Q: What are the two sequences?

A: The target is Avd, a diversity-generating retroelement protein: MERAEVPILKKTIELYKTYYNFLELFPKKDKYALGAKCEEYIIAVLELLLETSYLPKEAKRPILLAANNKFETLKIFIRVLRELKILDQKKYLTLQTTIQEIGRMFGGWIKTL

The starting binder is an antibody Fv, with its heavy chain (HC) and light chain (LC) each numbered sequentially: VH: QVQLQESGGGLVNLGGSMTLSCVASGFTFDNYIMSWVRQTPEKTLELVAAIRSATGVAYYPDTLKGRVTISRDNAKKTLYLQMSSLNFEDTALYYCARFRTLRPESTYWGQGTTVTVSS VL: DIELTQSPPSLPVSLGDQVSISCRSSQSLLDRLGDNSLHWYLQKPGQSPKLVIYKASNRASGVPDRFSGSGSGTDFTLKISRVAAEDLGLYFCSQLLQYPYTFGSGTKLEIK

Q: What is the site like?

A: It is a helical surface of Avd, mixing acidic E39, E40, E47 and E51 with basic K37 and K70 and hydrophobic I13, I43, L46 and L50. Every structure and binding outcome here is a computed prediction, not a measurement.

Q: The first design has R to M at HC position 100 and L to Y at LC position 33. HC R100 salt-bridges target E47 and rests on I43, while LC L33 touches target I13. Is it predicted to outperform the start?

A: No, it underperforms, with no reliable bound structure. Methionine cannot form the salt bridge, but either mutation could be responsible.

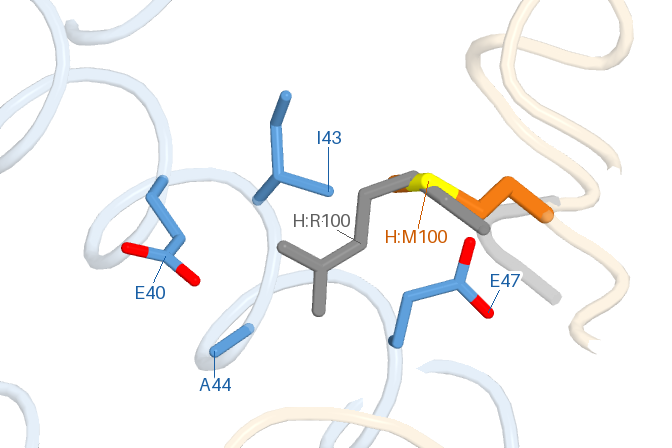
HC R100M near target E40, I43, A44 and E47, with the old side chain gray, the new one orange and target residues blue. These views use one predicted model apiece and draw its polar contacts as dashes; the discussion ignores those that don't recur across predictions.

Q: T28 in HC CDR1 hydrogen-bonds to target K37 and E40. Is T to H at position 28 predicted to bind more strongly?

A: No, it appears to bind more weakly, and its placement is uncertain. A bulky ring probably cannot reproduce the small hydroxyl's bonds.

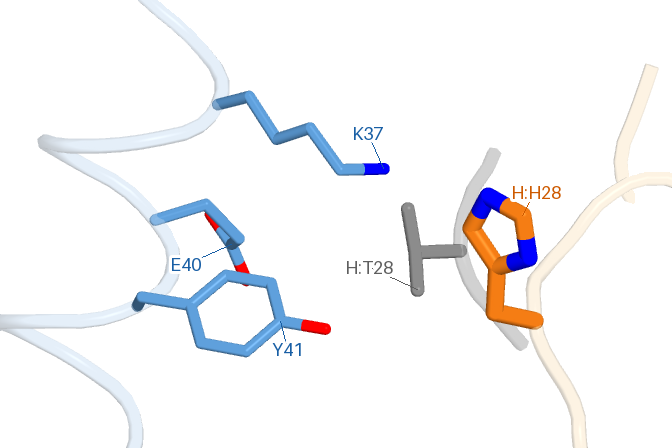
HC T28H near target K37, E40 and Y41.

Q: Next come R to H at HC position 103 and L to Q at LC position 97. HC R103 pairs with target E39 and lies against I43; LC L97 grazes target Y54. Does the modelled binder become less sticky?

A: Yes, less sticky, with no dependable pose. Histidine is shorter and mostly neutral, so it may fail to pair with E39, though the two mutations cannot be separated.

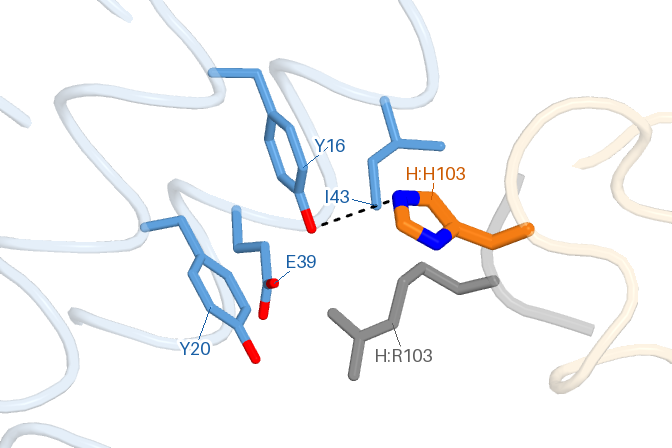
HC R103H near target Y16, Y20, E39 and I43.

Q: What does R to K at HC position 103, that same partner of target E39 and I43, do to predicted binding?

A: It strengthens binding, making this the best design so far. Lysine keeps both contacts. Retaining the charge probably matters, but the contacts do not explain its advantage over arginine.

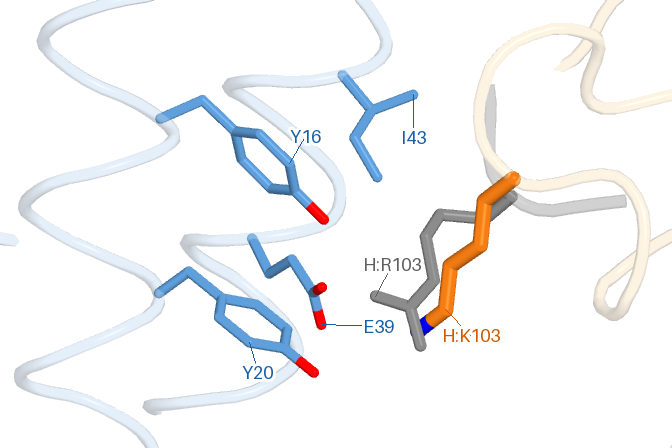
HC R103K near target Y16, Y20, E39 and I43.

Q: HC Y32 lies against target E40 and hydrogen-bonds to it. Is Y to H at position 32 expected to outperform the best design so far?

A: No, it underperforms, and the complex is uncertain. The smaller ring may not reach E40 as well.

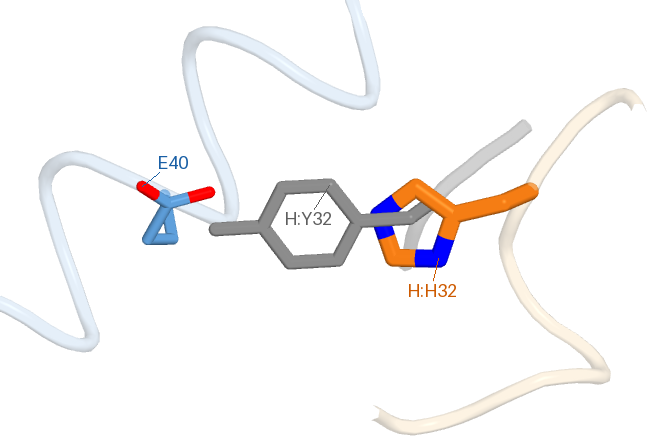
HC Y32H near target E40.

Q: Is Y to R at HC position 32, replacing the same contact with target E40, predicted to bind more strongly?

A: No, it appears weaker, again without a trustworthy pose. Opposite charge is not enough, which suggests tyrosine's shape matters here.

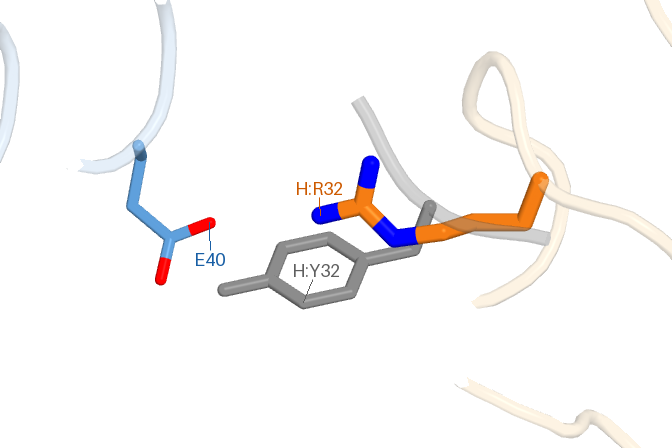
HC Y32R near target E40.

Q: Consider D to G at HC position 30 with R to Y at LC position 32. HC D30 has a backbone hydrogen bond with target K70. LC R32 rests on target L9 and L50, near the like-charged R3. Is the binder predicted to become less sticky?

A: Yes, far less sticky, with no convincing pose. Glycine may loosen the HC loop, or tyrosine may fit poorly; any relief of charge repulsion does not compensate.

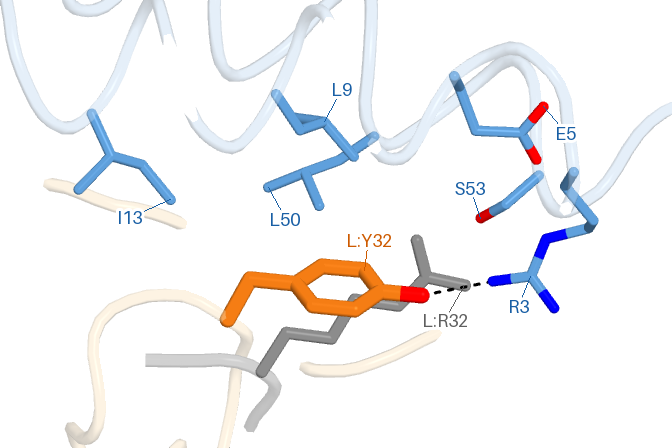
LC R32Y near target R3, E5, L9, I13, L50 and S53.

Q: L33 in LC CDR1 sits against target I13. What does L to F at position 33 do to computed binding?

A: It strengthens binding and joins HC K103 in the best design so far. Phenylalanine still touches I13, and its broader face probably covers this hydrophobic spot better. The gain comes despite lost hydrogen bonds from HC T28 to target E40 and from HC T101 and L102 to target E47.

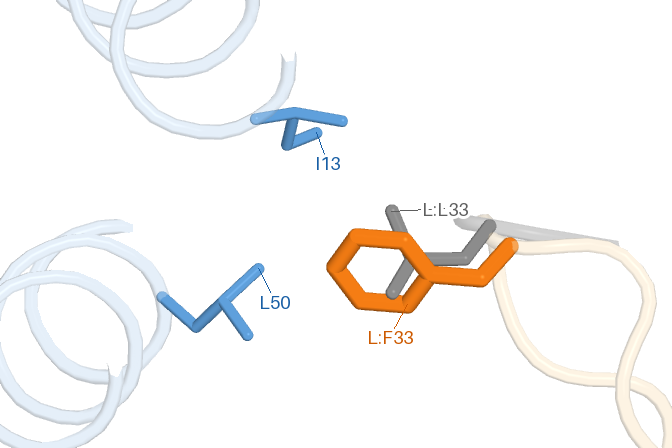
LC L33F near target I13 and L50.

Q: Now take K back to R at HC position 103, with R to Y at LC position 32. HC K103 contacts target E39 and I43, and LC R32 contacts target L9 and L50. Is this predicted to outperform the best design so far?

A: No, it underperforms badly. HC R103 bridges target E39 and E40, and LC Y32 touches target L9 and I13, but the antibody shifts and HC CDR1 loses bonds to target K37 and K70. Both designs with LC Y32 fare much worse, making it a suspect, though neither isolates it.

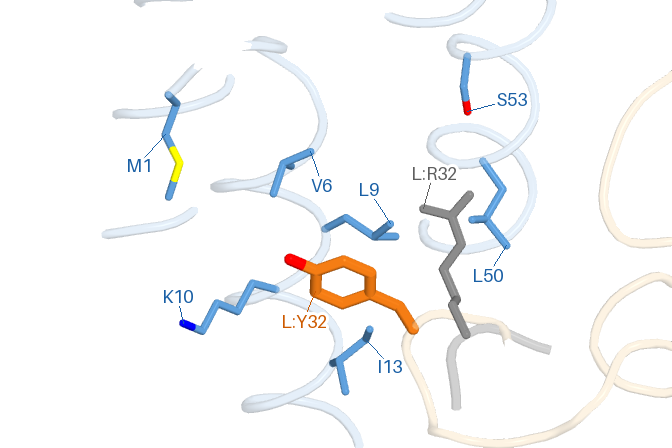
LC R32Y near target M1, V6, L9, K10, I13, L50 and S53.

Q: Another design has M to I at HC position 34 and T to S at HC position 101. M34 has no consistent target contact, while T101 bonds to target E47 through its backbone. Is it predicted to bind more strongly?

A: Yes, it appears stronger, and both mutations carry forward. HC I34 stays off the target and S101 only brushes E47. However, HC R52 gains a salt bridge to target E47 and contact with L48, and LC R32 reaches target I13, while HC K103 leaves target I43. The loops may settle more favorably, but neither mutation can take the credit alone.

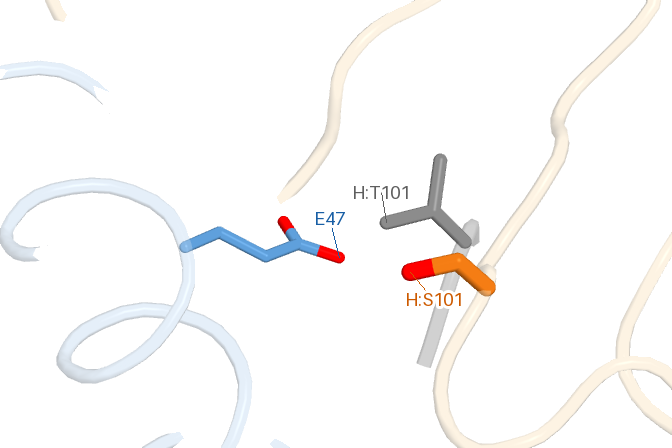
HC T101S near target E47.

Q: What about D to G at HC position 30 with R to G at HC position 52? D30 now has both a backbone bond and a salt bridge with target K70. R52 bridges target E47 and E51 and touches L48. Does the modelled binder become less sticky?

A: Yes, much less sticky. HC G30 loses steady contact, G52 merely skims target E51, and the antibody shifts. Stripping salt bridges from two loops at once is the likely cause.

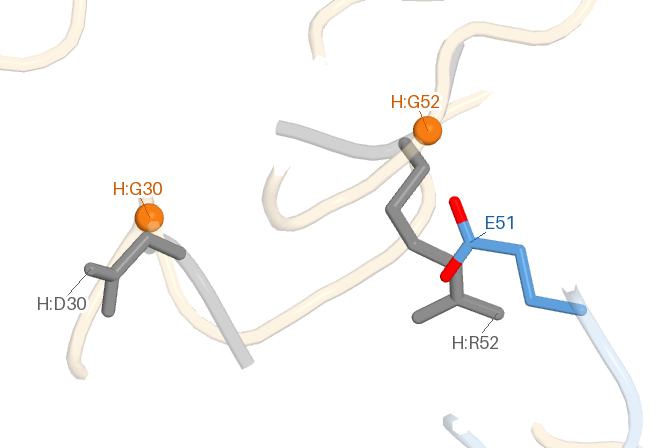
HC R52G and D30G with target E51, the old binder laid onto the new pose.

Q: Y99 in LC CDR3 makes no lasting target contact. What does Y to F at position 99 do to predicted binding?

A: Nothing notable; binding holds steady, and tyrosine stays. Phenylalanine also makes no regular contact, so the hydroxyl seems dispensable.

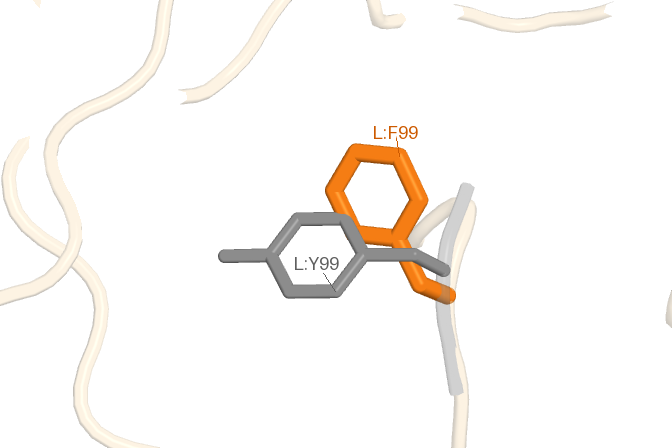
LC Y99F, with no target residue close enough to draw.

Q: Is D to A at HC position 30, the partner of target K70, expected to outperform the best design so far?

A: No, it underperforms by a wide margin. Alanine loses K70, the antibody shifts, and HC T28 and N31 lose their bonds to target K37 and E40. This single mutation suggests that aspartate anchors the loop, consistent with both glycine designs.

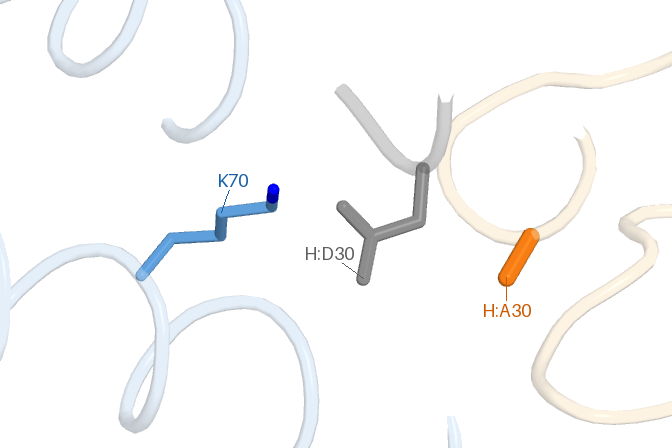
HC D30A near target K70.

Q: HC R100 salt-bridges target E47 and rests on I43. Is R to K at position 100 predicted to bind more strongly?

A: No, it appears far weaker. Lysine keeps both contacts, and HC S101 gains hydrogen bonds to E47, but HC K103, LC R32 and LC F33 lose packing on target E39, I13 and Y16, respectively. Arginine's broad, flat tip may help position the interface, though the contacts do not fully explain so large a drop.

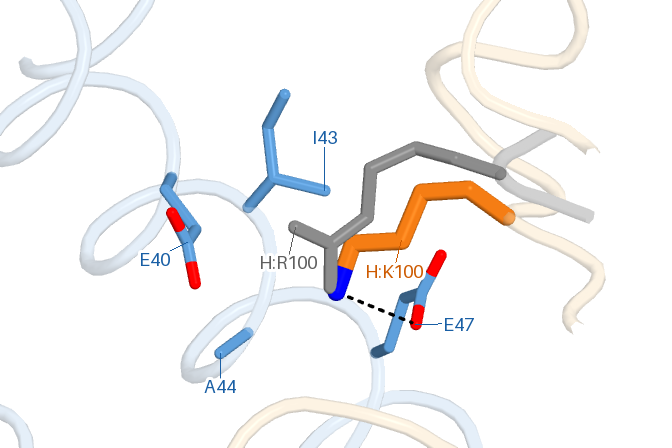
HC R100K near target E40, I43, A44 and E47.

Q: Which design is best overall?

A: The one with HC M34I, T101S and R103K plus LC L33F. It has a confidently modelled interface and is predicted to bind far better than the start: VH: QVQLQESGGGLVNLGGSMTLSCVASGFTFDNYIISWVRQTPEKTLELVAAIRSATGVAYYPDTLKGRVTISRDNAKKTLYLQMSSLNFEDTALYYCARFRSLKPESTYWGQGTTVTVSS VL: DIELTQSPPSLPVSLGDQVSISCRSSQSLLDRFGDNSLHWYLQKPGQSPKLVIYKASNRASGVPDRFSGSGSGTDFTLKISRVAAEDLGLYFCSQLLQYPYTFGSGTKLEIK

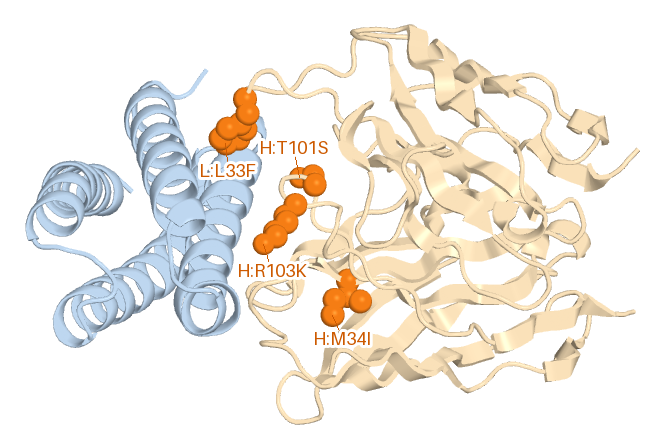
The final complex, with the target pale blue, the binder pale orange and side chains that differ from the start as orange spheres.

Q: What does this target want from a binder?

A: The predictions favor matched charges with particular shapes: HC R52 and R100 around target E47 and E51, HC K103 at target E39, and HC D30 at target K70. They also favor a small hydroxyl at HC 28 for target K37, with HC N31 and Y32 against target E40. Hydrophobic contact comes from HC L102 on target I43 and L46, and LC F33 on target I13, Y16 and K17.

They disfavor removing the HC D30 side chain's acid group, putting histidine at HC 28 or 32 or arginine at HC 32, and possibly tyrosine at LC 32. Avoid treating arginine and lysine as interchangeable: lysine is predicted to do better at HC 103 and far worse at HC 100.